# Shaping a minibinder for an EthD domain

The surface this binder covers is a largely helical stretch of an EthD domain-containing protein from Pseudomonadota, where nonpolar side chains lie among acidic and basic ones. Structures and outcomes here are all computed, and no binding has been measured.

Target: MFKMIGLLKRKPGLTHQEFKQYYESHHRVIGEKYLTGRAVKYVRRYLTGFPDIITGKTPEQPYDVVLEIWYPDKATFEKTSVELAAPEVAAEIAADEDKLFDRDKNAFFYLDEHESELTR

Starting minibinder, 94 residues: QEKKLSKKEKLEKLIEFLEKILEKGEKADGITITMIGMKWYNIADGEDFPEYAKVQDKLIENFLNKDDEDADEKFKEIIKEMIEVLKKYLKKLQ

Folding the sequences together gives this model.
Amino acid sequence: MFKMIGLLKRKPGLTHQEFKQYYESHHRVIGEKYLTGRAVKYVRRYLTGFPDIITGKTPEQPYDVVLEIWYPDKATFEKTSVELAAPEVAAEIAADEDKLFDRDKNAFFYLDEHESELTR
Amino acid sequence: QEKKLSKKEKLEKLIEFLEKILEKGEKADGITITMIGMKWYNIADGEDFPEYAKVQDKLIENFLNKDDEDADEKFKEIIKEMIEVLKKYLKKLQ
């Protein structure tokens, strides 16, 4: 399993609700179009920050959503990523990202996952 | 406060990255090709630049044929072409 995440920041001017609503109704659909038959997991995890106990306000957080995409293996990830870099596909994705993200703040990672067993 | 790179600065860094690929003799990999594409679309911000698109298609085709005997040499040639195309775009930003 090849697992990647994106730490993604909403576009300035969007509320958290507007961001989630657009992502789940529009950008998700584009993601599903290009990941169906290639990825085995496509998850958006919307983040809620803890309030500052002194001020009662939640500080502006560096990211608003954790994107998680799993591929069967690294070769499938590489083939998918390269094919999504095709000019027409990349342009469609980028145009929609411009409506949703502060792309300069987005960060992408591969995972080296280690899981503890807590059930006995 | 966070400092934002200008479009020109981002483009200069992308060109430097490609030049380092040639200097180090690096081979094609899908992560590198993906990173190049992502950085370009961040820089271009929706602008249509057919010369880049043509070179991007060559990179993709080269990766999909990475078992070809001349794939490594073709990769270097395509990166050189991409640098030339990006330098042309850089001049348009002046």
């Amino acid at each position: 399993m090849f697992k990647m995440i994106g730490l993604l920041k909403r576009k300035p001017g969007l509320t958290h609700q507007e961001f989630k609503q657009y992502y789940e109704s529009h950008h998700r659909v584009i993601g599903e179009k290009y990941l169906t038959g290639r990825a085995v997991k496509y998850v958006r995890r919307y983040l809620t920050g803890f309030p500052d106990i002194i001020t009662g306000k939640t500080p502006e957080q560096p990211y608003d959503v954790v994107l998680e995409i799993w591929y069967p293996d690294k070769a499938t990830f590489e083939k998918t990523s390269v094919e999504l870099a095709a000019p027409e596909v990349a342009a469609e994705i980028a145009a929609d990202e411009d409506k949703l993200f502060d792309r300069d703040k987005n960060a992408f990672f591969y995972l080296d996952e280690h899981e503890s067993e807590l059930t006995r | 406060q966070e400092k934002k790179l200008s479009k020109k600065e981002k483009l200069e860094k992308l060109i430097e990255f490609l030049e380092k690929i040639l200097e180090k003799g690096e081979k094609a990999d899908g992560i590198t090709i993906t990173m190049i594409g992502m950085k370009w679309y961040n820089i271009a911000d929706g602008e249509d630049f057919p010369e880049y698109a043509k070179v991007q298609d060559k990179l993709i085709e080269n990766f999909l044929n990475k078992d070809d005997e001349d794939a490594d040499e073709k990769f270097k040639e395509i990166i050189k072409e991409m640098i030339e195309v990006l330098k042309k775009y850089l001049k348009k930003l002046q």

Each round makes swaps in the binder and compares the variant with the parent sequence, the best design so far.

## 1. Positions 53, 56 and 60

How would you characterise the impact of Ala53 to Glu, Gln56 to Leu and Ile60 to Val on the bound state?

Result: It is predicted to be destabilised, so the parent sequence stays. In the parent's third helix, Ala53 and Gln56 rest on target Pro87, and Ile60 on target Val82, Ala85 and Ala86. The variant has no reliable placement, leaving the cause open.

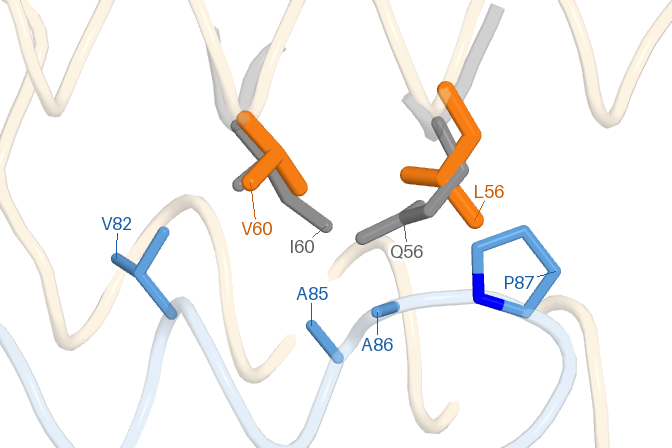
Ile60 to Val and Gln56 to Leu near Val82, Ala85 and Pro87, with old side chains gray, new ones orange and target residues blue. In every panel, a dashed line is a polar contact in that particular model; the text goes by what most predictions agree on, which may be fewer bonds.

## 2. Positions 30 and 56

Do Gly30 to Asn and Gln56 to Tyr weaken or strengthen binding?

Result: They weaken predicted binding and are dropped. Gly30 only grazes target Glu78 and Val82, while Gln56 lies against target Pro87. Both swaps add bulk, so crowding is plausible, but the variant's position is too uncertain to tell.

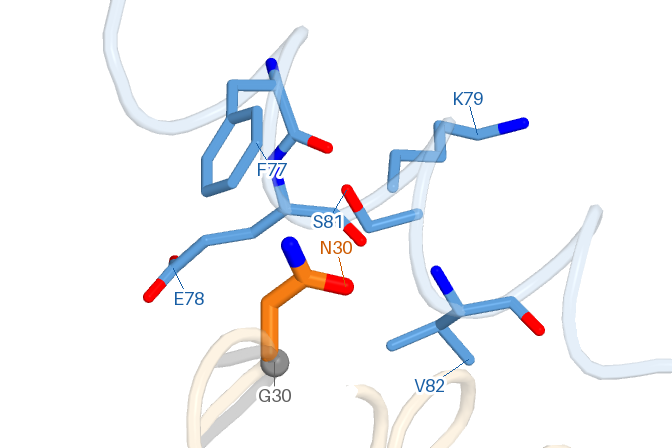
Gly30 to Asn, overlaid on the parent's pose, near target Glu78 and Val82.

## 3. Positions 4 and 60

Would you expect Lys4 to Arg and Ile60 to Val to destabilise the complex?

Result: No, it is likely stabilised, and both swaps are kept. Lys4 hardly reaches target Asp104, whereas Arg4 forms salt bridges with target Asp102 and Asp104, despite the nearby Lys105. Val60 gives up target Ala86 but retains Val82 and Ala85. Arginine's broad charged tip suits clustered acids, though either swap could supply the gain.

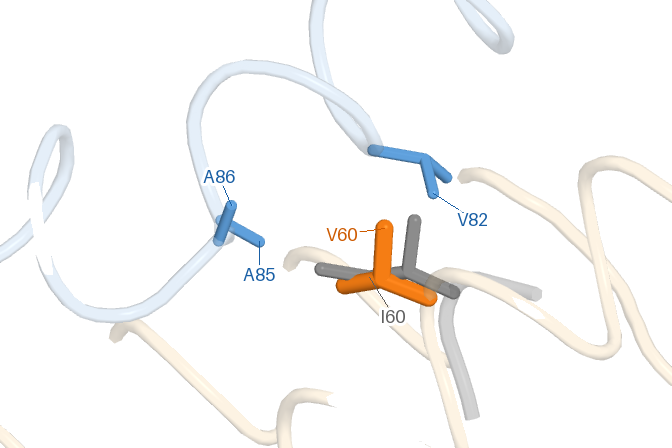
Ile60 to Val beside target Val82, Ala85 and Ala86.

## 4. Positions 29, 31 and 41

Can Asp29 to Phe, Ile31 to Val and Tyr41 to His be regarded as beneficial for engaging the target?

Result: No, they are predicted to be highly detrimental and are discarded. In the parent, Asp29 sits near the like-charged target Glu78, and Ile31 leans on target Phe77. Tyr41 covers target Ala90, Ala91 and Ala94, and its backbone hydrogen-bonds to target Arg103. Smaller, more polar histidine may cover alanines poorly, but no dependable pose emerges.

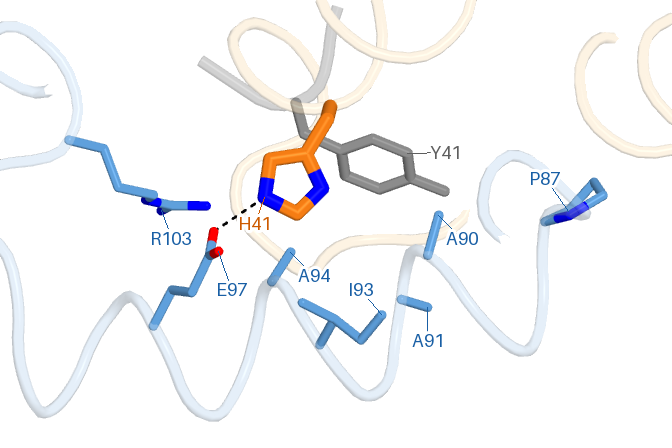
Tyr41 to His near target Ala90, Ala91, Ala94 and Arg103.

## 5. Positions 6, 38 and 57

With Ser6 to Thr, Met38 to Arg and Asp57 to Ser, does the binder hold on any differently?

Result: Yes, it is predicted to hold on better, and all three carry forward. Arg38 keeps methionine's contact with target Phe108 and adds a salt bridge to target Glu97, a long stem and charged tip serving both. Ser57 touches target Pro87 as aspartate did, and position 6 has no lasting contact either way. The bridge is a plausible contributor.

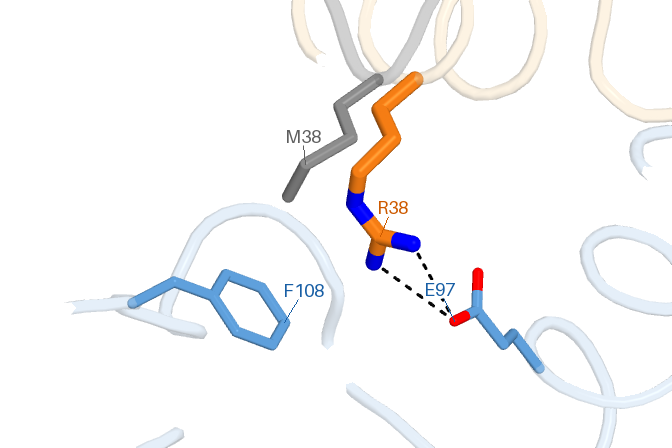
Met38 to Arg with target Glu97 and Phe108.

## 6. Positions 10 and 57

Do Lys10 to Arg and Ser57 to Asp favour or disfavour binding?

Result: They disfavour it in the model and are set aside. Lys10's salt bridge to target Asp104 disappears with arginine, while Asp57 still meets target Pro87. Binder Arg4 also loses its bridge to target Asp102, and Arg38 its bridge to target Glu97. Keeping a charge need not keep its pairing.

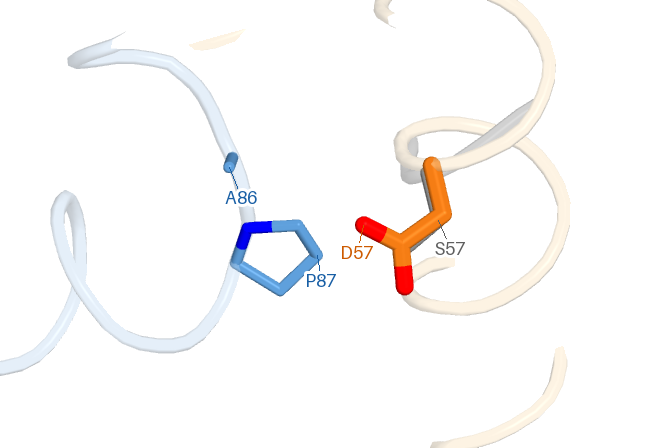
Ser57 to Asp beside target Ala86 and Pro87.

## 7. Positions 41 and 56

What do Tyr41 to Ile and Gln56 to Asn do to the bound state?

Result: They greatly destabilise it in the prediction, and neither is kept. Parent Tyr41 spans the target's alanines and hydrogen-bonds to its Pro87 backbone. Gln56 touches that proline and hydrogen-bonds to the target's Ala85 backbone. The shorter replacements may lack the reach, though the variant cannot be placed reliably.

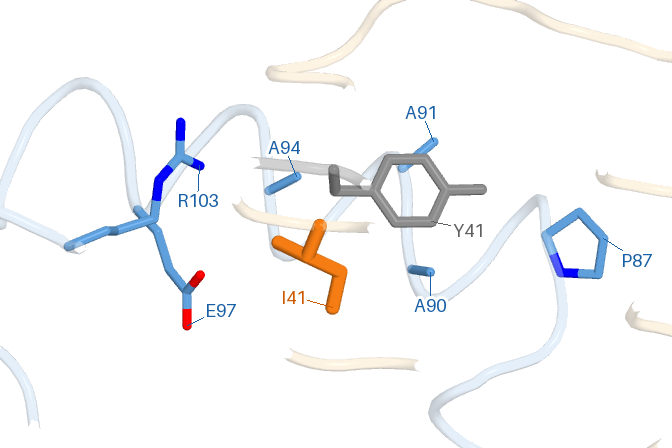
Tyr41 to Ile near target Pro87, Ala90, Ala91 and Ala94.

## 8. Positions 30, 53 and 57

Is binding weakened or strengthened by Gly30 to Val, Ala53 to Ile and Ser57 to Met?

Result: Predicted binding weakens sharply, so the parent sequence stands. Gly30 skims target Glu78 and Val82, while Ala53 and Ser57 meet target Pro87. Larger nonpolar side chains help only where there is room. There may be little here, but no trustworthy pose shows a clash.

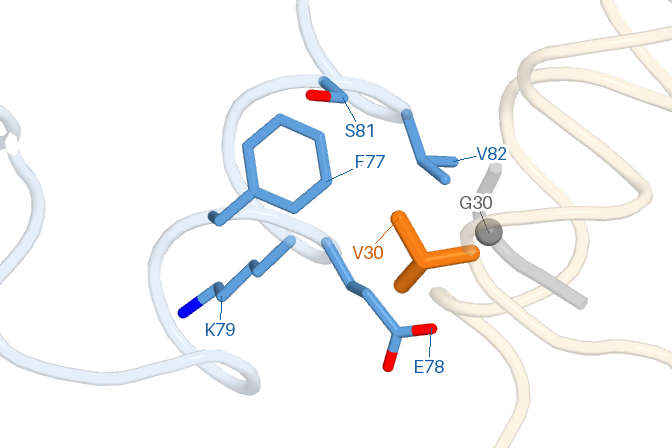
Gly30 to Val, superimposed on the parent's pose, near target Glu78 and Val82.

## 9. Positions 31 and 64

Would you expect Ile31 to Val and Leu64 to Lys to destabilise the complex?

Result: Yes, it is likely destabilised, and both are dropped. Val31 still meets target Phe77, with less nonpolar surface to offer. Leu64 rests against target Glu83, but Lys64 makes no lasting contact despite its opposite charge. Reduced packing at either site could explain the loss.

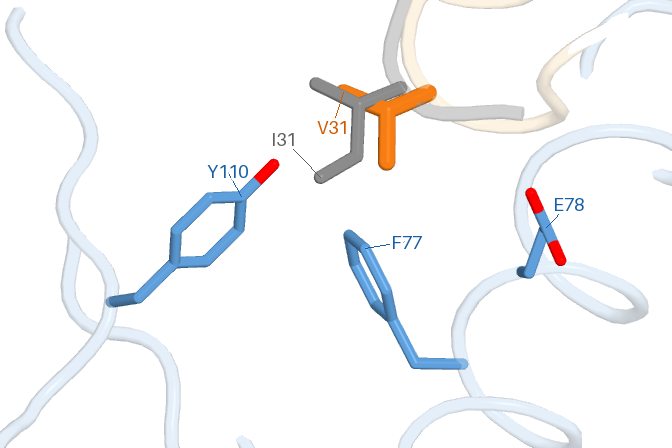
Ile31 to Val near target Phe77, Glu78 and Tyr110.

## 10. Position 34

Is Thr34 to Ala beneficial for engaging the target?

Result: Yes, it is predicted to be beneficial and joins the parent sequence. Thr34 presses on target Ser81 and hydrogen-bonds to its backbone, while Ala34 keeps only the packing. This lone swap earns the credit despite losing a bond. Perhaps alanine fits more easily, or steadies the binder's second helix, since it favours helices more than threonine does.

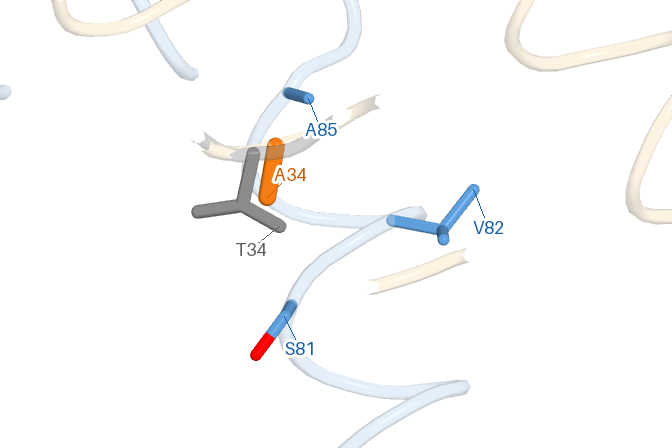
Thr34 to Ala beside target Ser81, Val82 and Ala85.

## 11. Positions 2, 53 and 56

If we swap Glu2 to Asp, Ala53 to Phe and Gln56 to Arg, does the binder's hold change?

Result: Yes, the predicted hold is far poorer, and the variant is discarded. Parent Glu2 has no stable partner, but Ala53 and Gln56 sit against target Pro87, with Gln56 bonded to the target's Ala85 backbone. Bulk around the proline is a suspect, although the variant's placement is unresolved.

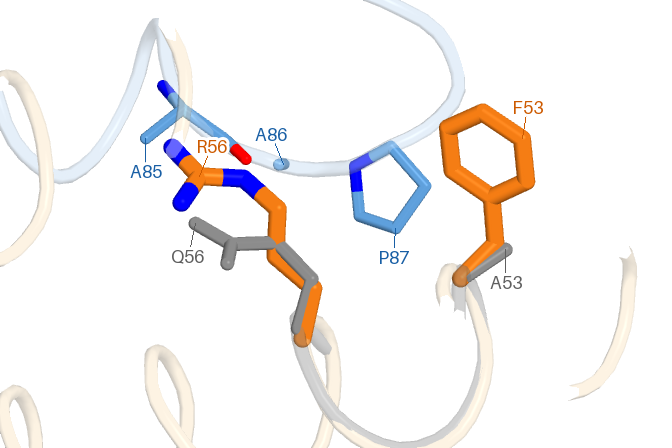
Gln56 to Arg and Ala53 to Phe, overlaid on the parent's pose, near target Ala85, Ala86 and Pro87.

## 12. Positions 38 and 41

Would you say Arg38 to Ile and Tyr41 to Arg favour or disfavour binding?

Result: They are computed to disfavour it and are not kept. Ile38 loses both target Glu97 and Phe108. Arg41 retains target Ala90 and Ala94 and hydrogen-bonds to the Ala90 backbone, but leaves Ala91 and brings positive charge near target Arg103. Salt bridges from binder Lys10 and Asp45 also vanish, suggesting poorer charge matching overall.

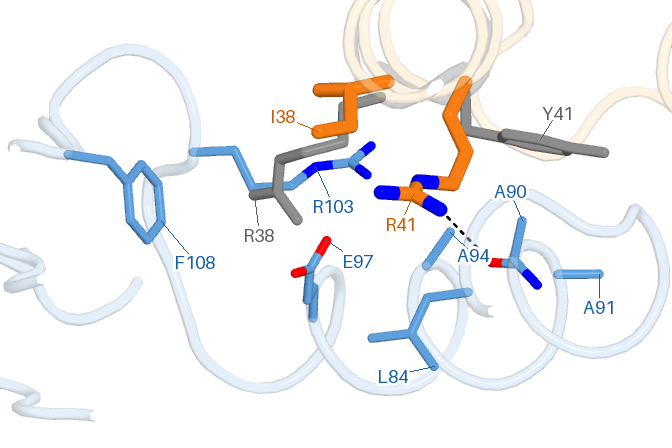
Tyr41 to Arg and Arg38 to Ile near target Ala90, Glu97, Arg103 and Phe108.

## 13. Positions 31, 41 and 42

How do Ile31 to Val, Tyr41 to Phe and Asn42 to Asp affect the bound state?

Result: It is predicted to be destabilised, and the parent sequence remains. Val31 keeps target Phe77, and Phe41 keeps the target's alanines. Asn42's hydrogen bond to target Asp104, however, gives way to acid facing acid, and binder Asp45 loses its bridge to target Arg103. Repulsion may contribute, though no swap is isolated.

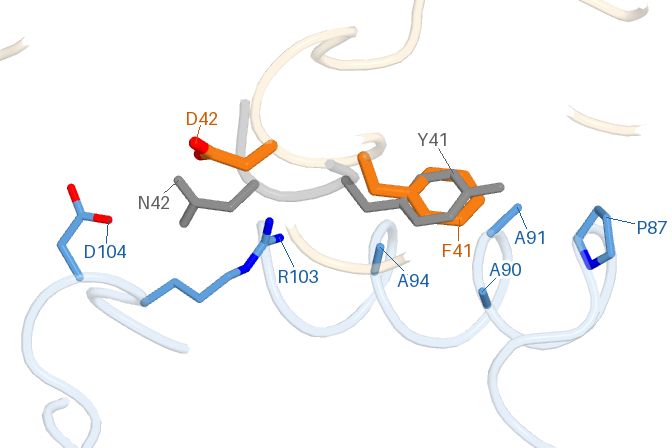
Tyr41 to Phe and Asn42 to Asp near target Ala90, Ala94, Arg103 and Asp104.

## 14. Positions 29 and 63

Do Asp29 to Lys and Phe63 to Glu weaken or strengthen binding?

Result: Neither; predicted binding is about steady, and the parent sequence is retained. Lys29 removes a like charge near target Glu78 but scarcely contacts it. Glu63 keeps target Val82 and loses phenylalanine's packing on Glu78, to which binder Ile31 gains a backbone hydrogen bond. The effects may cancel, or each may be small.

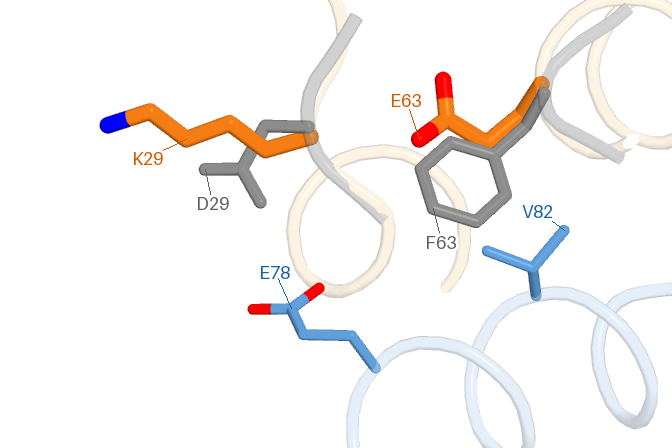
Phe63 to Glu and Asp29 to Lys near target Glu78 and Val82.

## 15. Positions 39 and 75

Would you expect the binder swaps Lys39 to Gly and Phe75 to Thr to destabilise the complex?

Result: No, it is likely stabilised, and both are adopted. Neither position has a lasting target contact, before or after. Elsewhere, binder Tyr41 gains packing on target Pro87, and Asn42 moves its hydrogen bond from target Asp104 to Arg103. Binder Arg38 leaves target Phe108 and nears Arg103. These mixed shifts do not clearly explain the gain.

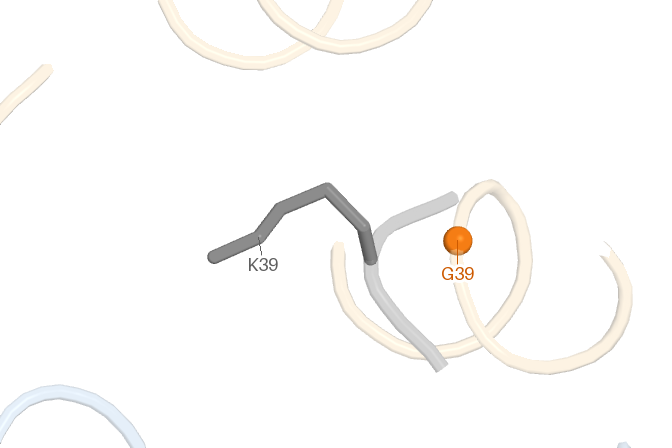
Lys39 to Gly, with no target residue close enough to draw.

## 16. Positions 29 and 53

Can Asp29 to Ser and Ala53 to Glu be regarded as beneficial?

Result: No, they are predicted to be strongly detrimental and are dropped. Ser29 removes the like charge and only brushes target Glu78. Glu53 still meets target Pro87, but binder Tyr41 trades packing on that proline for a hydrogen bond to its backbone, and Asn42 loses its bond to target Arg103. Every larger residue tried at 53 has accompanied a loss, suggesting limited room.

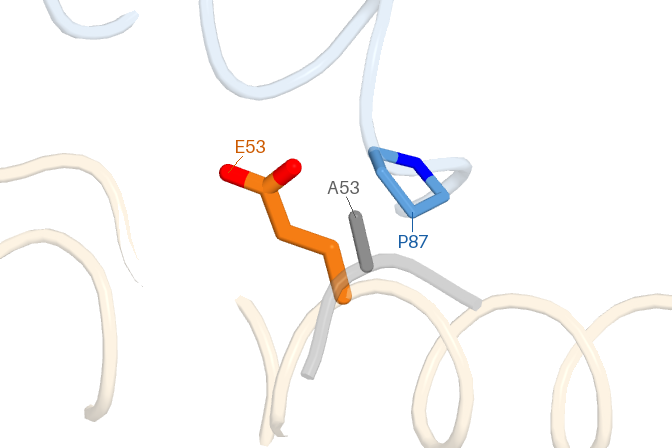
Ala53 to Glu beside target Pro87.

## 17. Positions 42 and 45

With Asn42 to Asp and Asp45 to Arg, does the binder hold on any differently?

Result: Yes, its predicted hold loosens, and neither is kept. Asp42 turns a hydrogen bond with target Arg103 into a salt bridge. Arg45 replaces a like-charge approach to target Asp98 with a bridge, but itself nears Arg103. The contacts look better than the outcome; in this mixed-charge patch, repulsion and the cost of shedding water may outweigh the pairings.

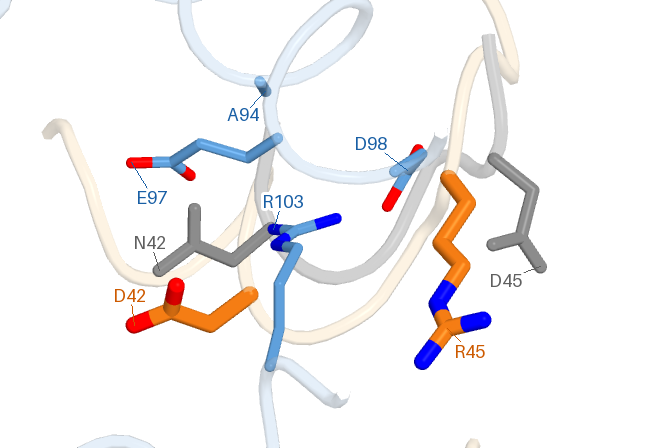
Asp45 to Arg and Asn42 to Asp near target Asp98 and Arg103.

## What this target wants

The best design comes from round 15 and is predicted to bind far better than the start, with a confidently modelled interface. It carries Lys4 to Arg, Ser6 to Thr, Thr34 to Ala, Met38 to Arg, Lys39 to Gly, Asp57 to Ser, Ile60 to Val and Phe75 to Thr.

Final sequence: QEKRLTKKEKLEKLIEFLEKILEKGEKADGITIAMIGRGWYNIADGEDFPEYAKVQSKLVENFLNKDDEDADEKTKEIIKEMIEVLKKYLKKLQ

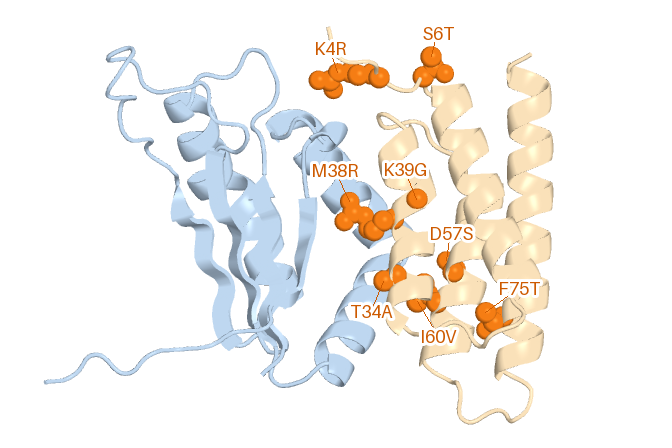
The whole final complex, with the target pale blue, the binder pale orange and side chains that differ from the start as orange spheres.

The predictions favor nonpolar cover along the target's Phe77 to Glu83 stretch, supplied by binder Ile31, Ile33, Val60 and Leu64, with little Ala34 against target Ser81. Around target Pro87 they favor small Ala53 and Ser57, Gln56 reaching the target's Ala85 backbone, and Tyr41 extending over target Ala90 and Ala91.

At the charged patch, they favor binder Arg4 and Lys10 facing target Asp104, Arg38 paired with target Glu97, and neutral Asn42 beside target Arg103. Binder Glu2 also pairs with target Lys105.

They argue against enlarging binder positions 30 or 53, shortening Ile31, replacing Tyr41 or Gln56, or putting aspartate at 42. These cautions all rest on combined swaps; only Ala34 has been tested alone.